The target is a bacterial metal-dependent phosphohydrolase.

Target sequence: MVRLEDIVHSLSLMNRFNGAALFPYSVAQHSLHVASLLPPALRLEGLLHDAAEAYIGDMVSPLKQIMPEYKAVEARINAVVADAFGLVHPEPAAVKQADLAVLAAERVQVLGPSYGPWYKDFPEPAPIRIHSRDWRDVKQAFAHQLRTELAARHASRQA

Starting minibinder sequence: MTKKEREDLEHAIAQLEFFVEDAKDPKSPWYDLEKGDKSDTGKRSVFQARIQIDIGRELLKKN

Folding the sequences together gives this model.
């Protein structure tokens, strides 16, 4: 069973980059940045694009790449989340592009300027400022925006 | 497991092990001076890192 409260709590405590970051930086804060780049019709998809990590954790790429069963479980959880919250699925290209643009900004502002890019074809970094934030403040913002976008999604479908 | 995959995994495990030790330092960004221990997000990150270290080491043993 997929619950919004569980996603909000888990992603707000889950730091990206497994300690390589210059400061604690959560998946929830990342998701807020991704959503900020998207049109209203796709903001919910941006907010929840990493929601599967609430259930199976964030695994470093070298380990995930040799564990196809893990990838399969992640894909099934993504499908369940999409069904539960009425997300466009599979993930729209615009959401993926926003995610990569945020990652490009994170490479410089969260990992530091000396940390190399992982992708050869990074898009232009998103025009965002990334600050260290208390995880409780991020959690409140993430929960608020998720509830706002869910209400908007339900209203548009009932109209 | 290829030689490159093994090397990448070993490097990732080493980075995770370094992080677990660094998180114990009161000067690290993962520590909460008021608690005298890792912050809430630091504790979660250490827990997840230890799981990945254990899984990674088991996979290296099988290869």
């Amino acid at each position: 069973m997929v619950r919004l409260e569980d996603i909000v709590h888990s992603l707000s405590l889950m730091n990206r980059f497994n300690g390589a970051a210059l400061f604690p930086y959560s998946v929830a804060q990342h998701s807020l940045h991704v959503a900020s780049l998207l049109p209203p019709a796709l903001r919910l998809e941006g907010l929840l694009h990493d929601a599967a990590e609430a259930y199976i954790g964030d695994m470093v790429s070298p380990l995930k790449q040799i564990m196809p069963e893990y990838k399969a479980v992640e894909a099934r959880i993504n499908a369940v989340v999409a069904d539960a919250f009425g997300l466009v699925h599979p993930e729209p290209a615009a959401v993926k592009q926003a995610d990569l643009a945020v990652l490009a900004a994170e490479r410089v502002q969260v990992l530091g300027p000396s940390y190399g890019p992982w992708y050869k074809d990074f898009p232009e970094p998103a025009p965002i400022r990334i600050h260290s934030r208390d995880w409780r403040d991020v959690k409140q913002a993430f929960a608020h925006q998720l509830r706002t976008e869910l209400a908007a999604r339900h209203a548009s479908r009932q109209a | 497991m290829t030689k490159k995959e093994r090397e990448d995994l070993e490097h990732a495990i080493a980075q995770l092990e370094f992080f677990v030790e660094d998180a114990k330092d009161p000067k690290s960004p993962w520590y909460d001076l008021e608690k005298g221990d890792k912050s809430d997000t630091g504790k979660r990150s250490v827990f997840q890192a230890r799981i990945q270290i254990d899984i990674g080491r088991e996979l290296l043993k099988k290869n």

All structures and binding effects described here are predicted by computation, and none has been measured.

## Step 1: W30, T41 and R44

In the starting binder, our first reference, W30 rests against the target's N15, G19, F23 and P24. On helix 2, T41 touches target L13 and W135 and hydrogen-bonds to N15, while R44 bonds to target S10 and touches L13. Is a variant with W30->F, T41->D and R44->L predicted to bind more weakly or more strongly?

Much more weakly, the prediction says. No reliable bound structure emerges. A smaller ring and a new charge beside hydrophobic residues are plausible costs, but the three substitutions cannot be separated.

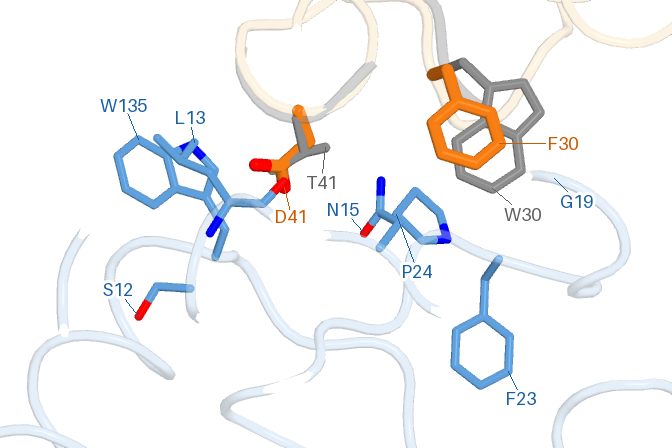
W30->F and T41->D, laid onto the earlier pose near target L13, N15, P24 and W135, with old side chains gray, new ones orange and target residues blue. Each close-up shows one of several predicted models, with close polar atoms joined by dashes; the text counts only contacts that most of the models share.

## Step 2: I55

The binder's I55, on helix 2, sits against target L63 and M67. Is predicted binding enhanced by I55->Y?

No, it is predicted to diminish, and the variant cannot be placed with confidence. This greasy patch may suit a compact aliphatic side chain better than a long ring with a polar tip.

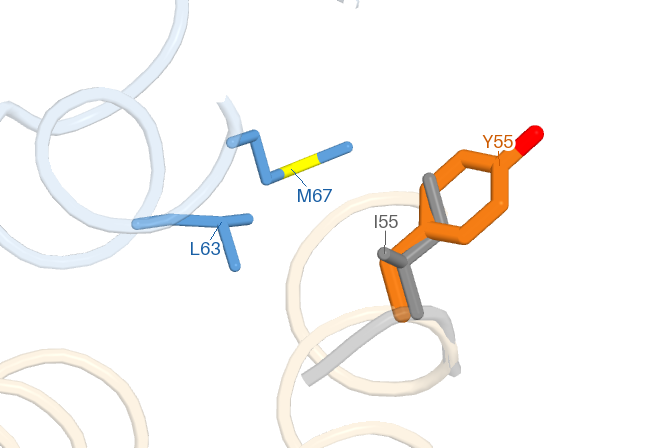
I55->Y beside target L63 and M67.

## Step 3: L9 and F19

On binder helix 1, L9 touches target L63 and F19 lies over target G19. What is the expected outcome of L9->M with F19->Q?

Probably greatly diminished binding, with no dependable model of the complex. Glycine leaves the backbone exposed, and a flat ring may cover it better than glutamine can, though the more flexible methionine could also contribute.

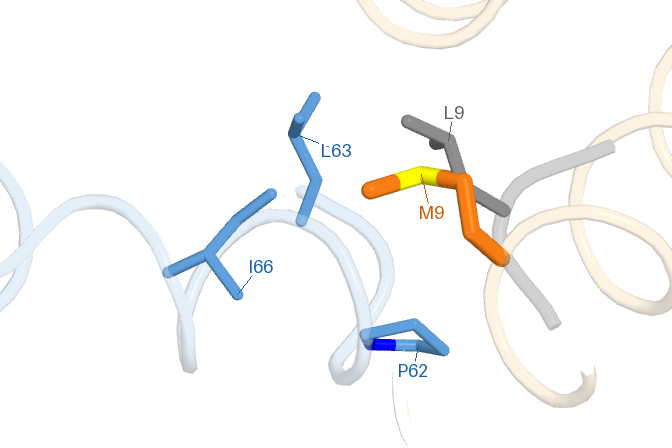
L9->M near target P62, L63 and I66.

## Step 4: F19

What does F19->Y, which adds a hydroxyl to the binder ring covering target G19, do to the computed strength of the complex?

It is predicted to weaken it, and the binding arrangement becomes uncertain. Since nothing else changes, a ring alone is evidently not enough. The hydroxyl may lack room or a partner against this target loop.

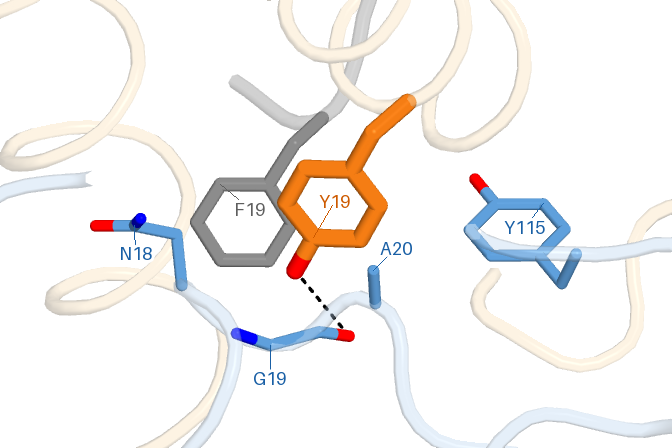
F19->Y near target N18, G19, A20 and Y115.

## Step 5: D8, L16 and P29

On binder helix 1, D8 touches target P62, and L16 meets target N18 and V60. The binder's loop residue P29 leans on target P24. Do D8->N, L16->M and P29->S together improve complementarity?

No, predicted binding is about unchanged, and the reference stays. Each new side chain keeps its predecessor's partners, which may explain the tolerance. Binder Q15 gains contact with target Y115, while helix 2 loses contacts with target S10, N15 and W135.

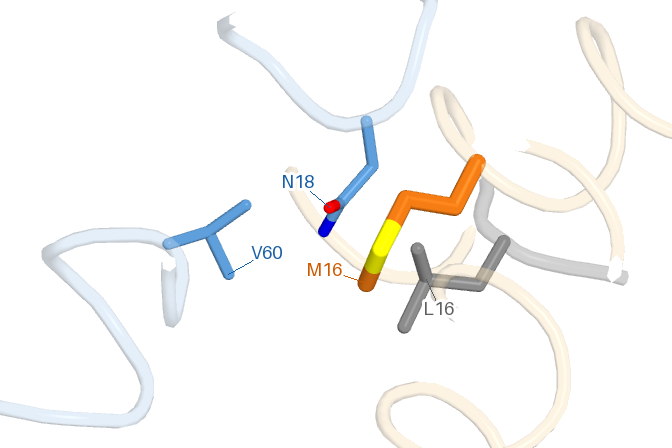
L16->M beside target N18 and V60.

## Step 6: W30

The binder's loop residue W30 spreads across target N15, G19, F23 and P24. Is the W30->Y variant expected to bind more weakly or more strongly than the reference?

More strongly, by the prediction, and this becomes the new reference. Y30 keeps target N15, G19 and P24 but gives up F23, and binder D40 leaves target W135. These losses do not explain the gain. Tyrosine may fit the loop better while offering a hydroxyl to its backbone.

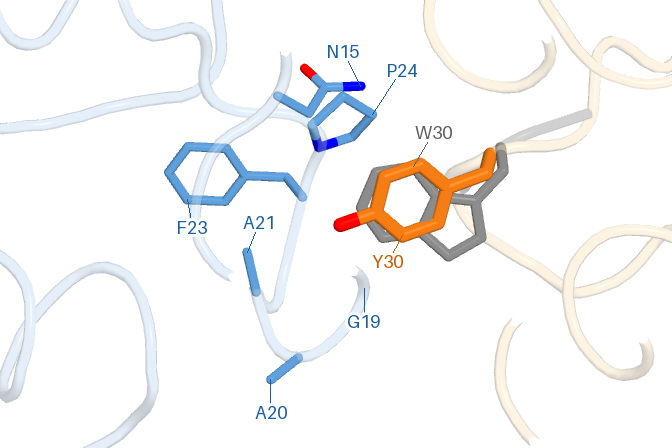
W30->Y among target N15, G19, A21, F23 and P24.

## Step 7: L9 and S45

Binder L9 rests on target L63, and S45 on helix 2 hydrogen-bonds to target N15. Is modelled binding enhanced by L9->V with S45->H?

No, it is predicted to fall sharply, and no convincing complex forms in the model. Valine is shorter and less comfortable in a helix, while histidine may crowd the space where serine bonds. Either could be responsible.

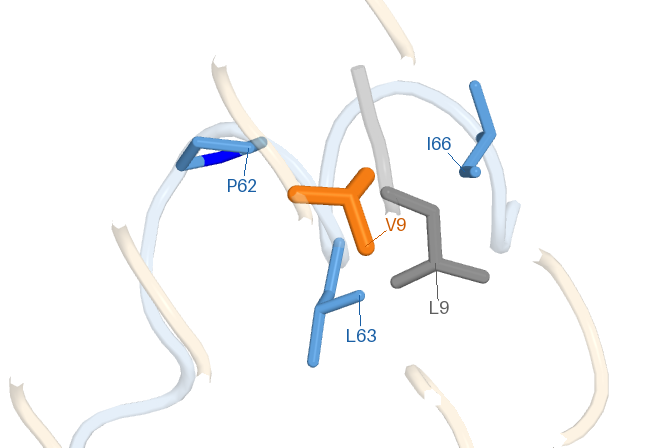
L9->V near target P62, L63 and I66.

## Step 8: Y30, Q48 and G56

Binder Y30 contacts target N15, G19 and P24. On helix 2, Q48 only grazes target G57, and G56 just brushes target L63. What is the expected outcome of Y30->H, Q48->M and G56->M?

Probably much poorer binding, without a trustworthy bound structure. Histidine has less reach than tyrosine, and methionine may not fit where glycine sits close to the target. The individual costs remain unknown.

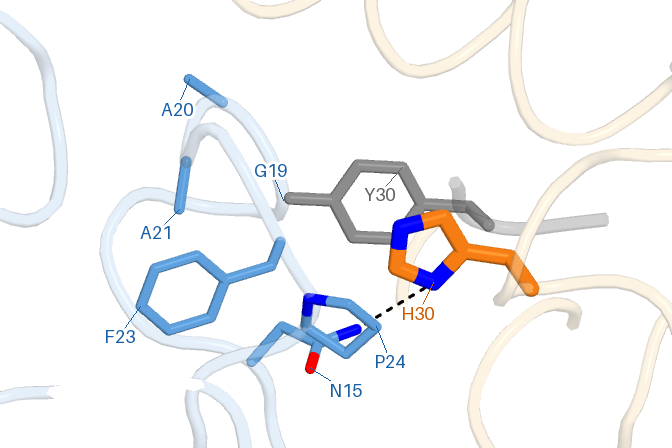
Y30->H near target N15, G19, A21 and P24.

## Step 9: A49 and I55

On binder helix 2, A49 has no lasting target contact, while I55 meets target L63 and M67. What do A49->S and I55->L do to the computed strength of the complex?

They strengthen it in the prediction, and both enter the reference. L55 keeps the same partners, and S49 lightly touches target N18. Binder D8 and H11 now reach target W118 and P117, respectively, although binder K4 nears the like charge of target K120 and Q52 loses a bond to target N18. Leucine may settle the helices better while staying aliphatic, unlike tyrosine, but serine could share the credit.

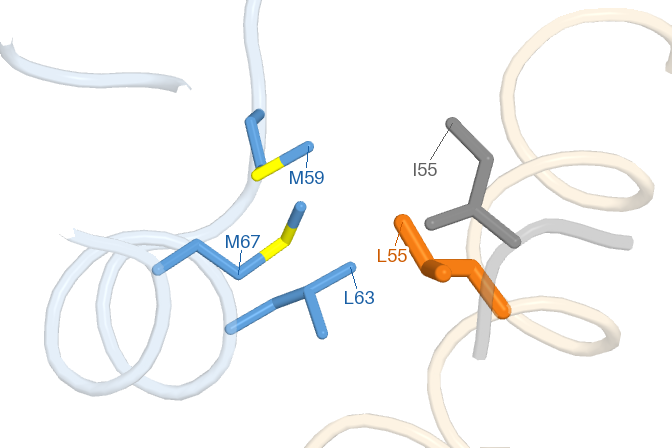
I55->L beside target M59, L63 and M67.

## Step 10: Y30 and T41

In this reference, binder Y30 touches target G19 and P24 and hydrogen-bonds to the backbone of G19, A21 and F23. Binder T41 touches target L13 and W135, and its backbone bonds to N15. Do Y30->F and T41->D improve complementarity?

No, predicted binding worsens greatly. F30 retains the ring contacts but loses the hydrogen bonds, as expected without a hydroxyl. D41 bonds to target N15 but abandons L13 and W135. Both losses probably matter, though this pair, also present in step 1, is never separated.

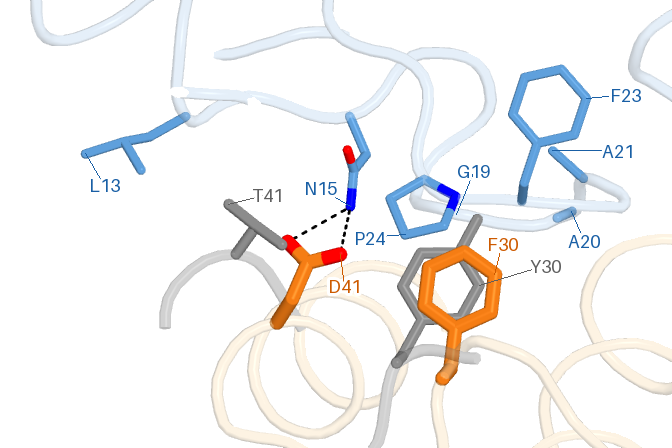
Y30->F and T41->D near target L13, N15, G19, A21 and P24.

## Step 11: F19 and S45

Binder F19 now covers target N18 and G19, and binder S45 bonds to target N15. Is the variant with F19->N and S45->L predicted to bind more weakly or more strongly?

Far more weakly, most likely, and the model finds no settled placement. Asparagine removes the broad nonpolar face, and leucine cannot make serine's hydrogen bond. Each may be mismatched to its part of the target loop.

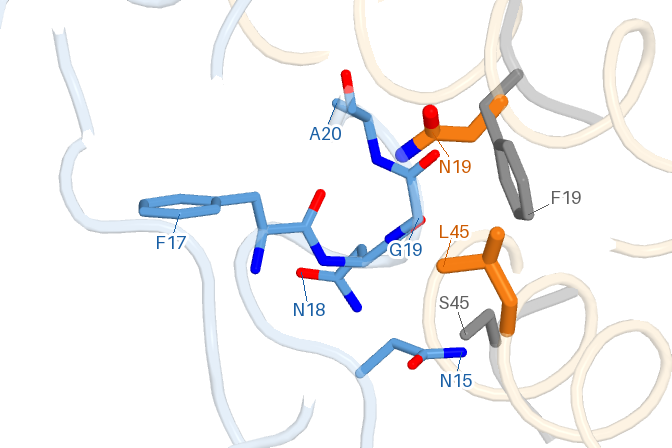
F19->N and S45->L, laid onto the earlier pose near target N15, N18 and G19.

## Step 12: L16

The binder's L16 nestles against target N18 and V60. Is computed binding enhanced by L16->N?

No, the prediction is a steep decline, with no credible bound structure. Methionine was tolerated here in step 5, so the position probably needs a hydrophobic side chain against target V60, even with the polar N18 alongside.

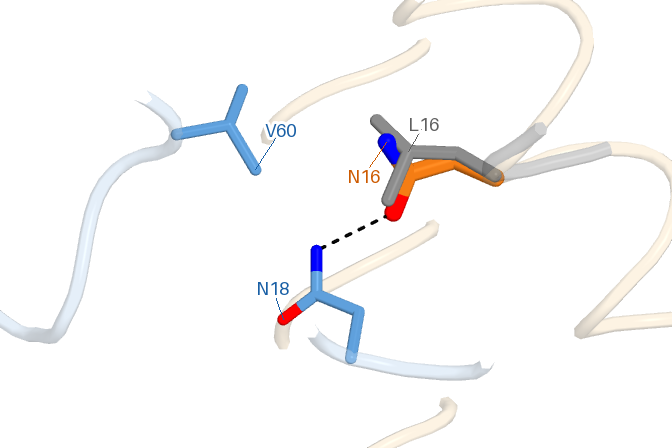
L16->N beside target N18 and V60.

## Step 13: E5

Early in binder helix 1, E5 lies against target I66. What is the expected outcome of E5->Q?

Probably unchanged binding, so the reference keeps E5. Glutamine touches target I66 too, suggesting that the contact relies on the side chain's carbon stem more than its charge.

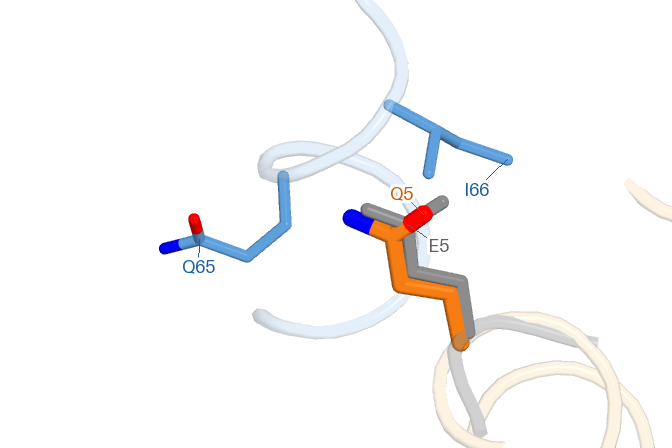
E5->Q near target Q65 and I66.

## Step 14: L16 and L59

Binder L16 meets target N18 and V60, while L59, late in helix 2, touches target I66 and M67. What do L16->M and L59->Q do to the modelled strength of the complex?

They are predicted to strengthen it, and both are carried forward. Each keeps its partners. Binder T41 and Q52 gain hydrogen bonds to target N15 and N18, respectively, while binder Q15 and Y30 lose bonds to the target backbone. Flexible methionine may ease the fit, and glutamine may keep its stem on the patch with its tip in water. Neither is tested alone, and L16->M brought no net gain in step 5's combination.

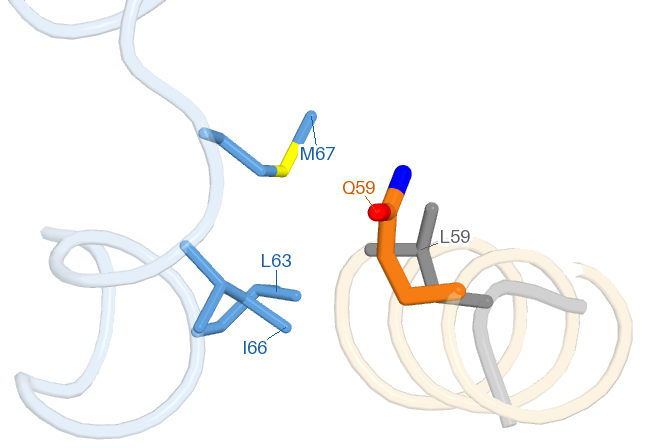
L59->Q near target L63, I66 and M67.

## Step 15: E5 and E34

Binder E5 touches target I66, whereas the binder's loop residue E34 makes no persistent target contact. Do E5->Q and E34->D improve complementarity?

No, modelled binding worsens. Q5 still touches target I66, and D34 stays clear of the target. Binder P29 and Y30 gain contacts, but T41 and R44 lose hydrogen bonds to target N15 and S10. Since E5->Q was neutral earlier, an indirect effect of the combination is possible, but the contacts give no clear cause.

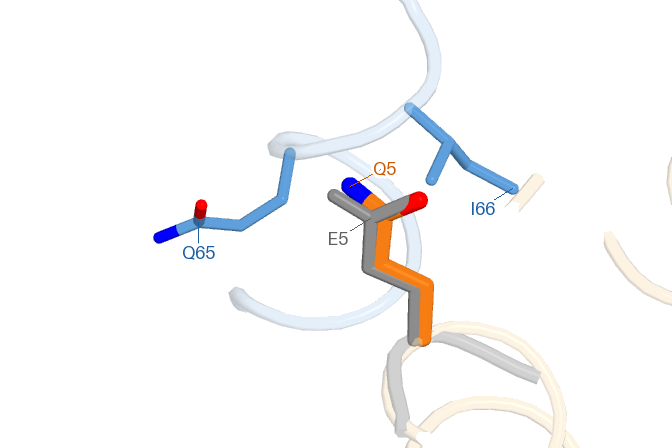
E5->Q beside target Q65 and I66.

## Step 16: P29 and Q52

Binder P29 skims target L22, F23 and P24. Q52, on helix 2, hydrogen-bonds to target N18 and the backbone of D58 and V60, and touches M59 and L63. Is the variant with P29->S and Q52->L expected to bind more weakly or more strongly?

Much more weakly, according to the prediction. S29 keeps the light contacts. L52 still touches target M59 and L63 but makes none of the hydrogen bonds, and binder M16 loses target V60. Because P29->S was tolerated in step 5, the missing amide is the likelier cause, leaving the target's polar groups covered without a partner.

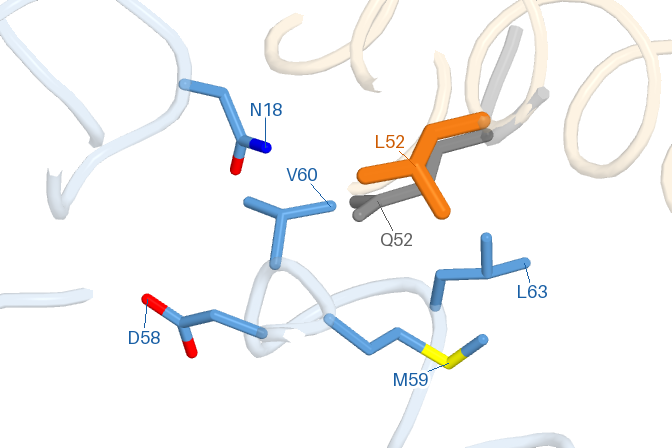
Q52->L among target N18, D58, M59, V60 and L63.

## Step 17: E34, R44 and N63

Binder R44 hydrogen-bonds to target S10 and lies along L13 and M14. The binder's E34 and N63, both outside the helices, have no steady target partners. Is modelled binding enhanced by E34->D, R44->L and N63->S?

Yes, it is predicted to be enhanced, and all three are kept. L44 gives up target S10 but retains L13 and M14, while D34 and S63 remain out of contact. Leucine plausibly suits these hydrophobic neighbors, though its contribution is not isolated. R44->L and E34->D each appeared in a poorer variant earlier, so a group's result need not describe each member.

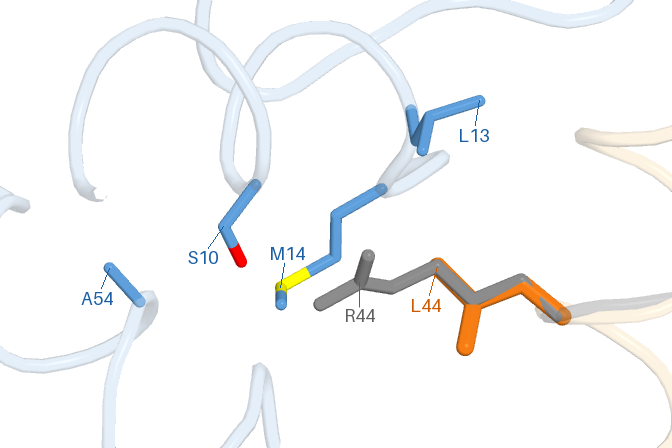
R44->L near target S10, L13 and M14.

## What does this target want from a binder?

The best design overall comes from step 17 and carries L16->M, W30->Y, E34->D, R44->L, A49->S, I55->L, L59->Q and N63->S. It is predicted to bind far better than the start, with a confidently modelled interface.

Final sequence: MTKKEREDLEHAIAQMEFFVEDAKDPKSPYYDLDKGDKSDTGKLSVFQSRIQIDLGREQLKKS

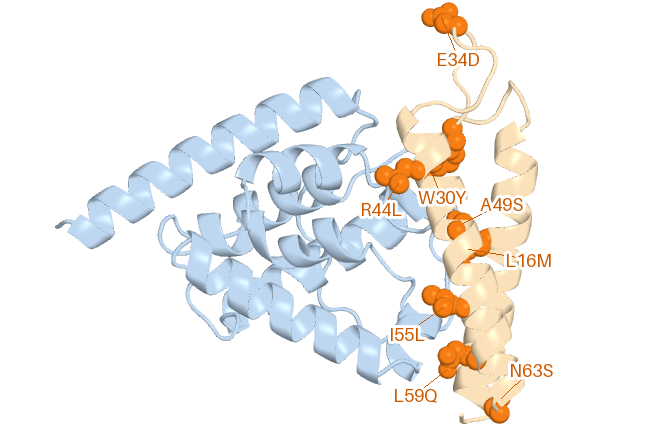
The final complex, with the target pale blue, the binder pale orange and side chains that differ from the start as orange spheres.

The predictions favor nonpolar cover combined with well-placed hydrogen bonds. Single substitutions give the clearest guidance: tyrosine at binder position 30, where it meets target G19 and P24 and bonds to the A21 backbone; phenylalanine at 19, over target N18 and G19; and leucine or methionine at 16, against target V60. Position 55 prefers an aliphatic residue to tyrosine, although its contact with the target is not steady in the final model.

Grouped substitutions suggest keeping binder Q52 for its bonds to target N18 and the D58 and V60 backbone, the small hydroxyl-bearing T41 and S45 beside target N15, and L9 against target L63. Binder L44 appears to suit target L13 and M14. Positions 5 and 59, beside target I66, accept long polar side chains.

The predictions argue against asparagine at binder position 16 and tyrosine at 19 or 55. Less directly, they discourage polar replacements at 19, bulk at 45, aspartate at 41, and removing the hydroxyl at 30 or the amide at 52.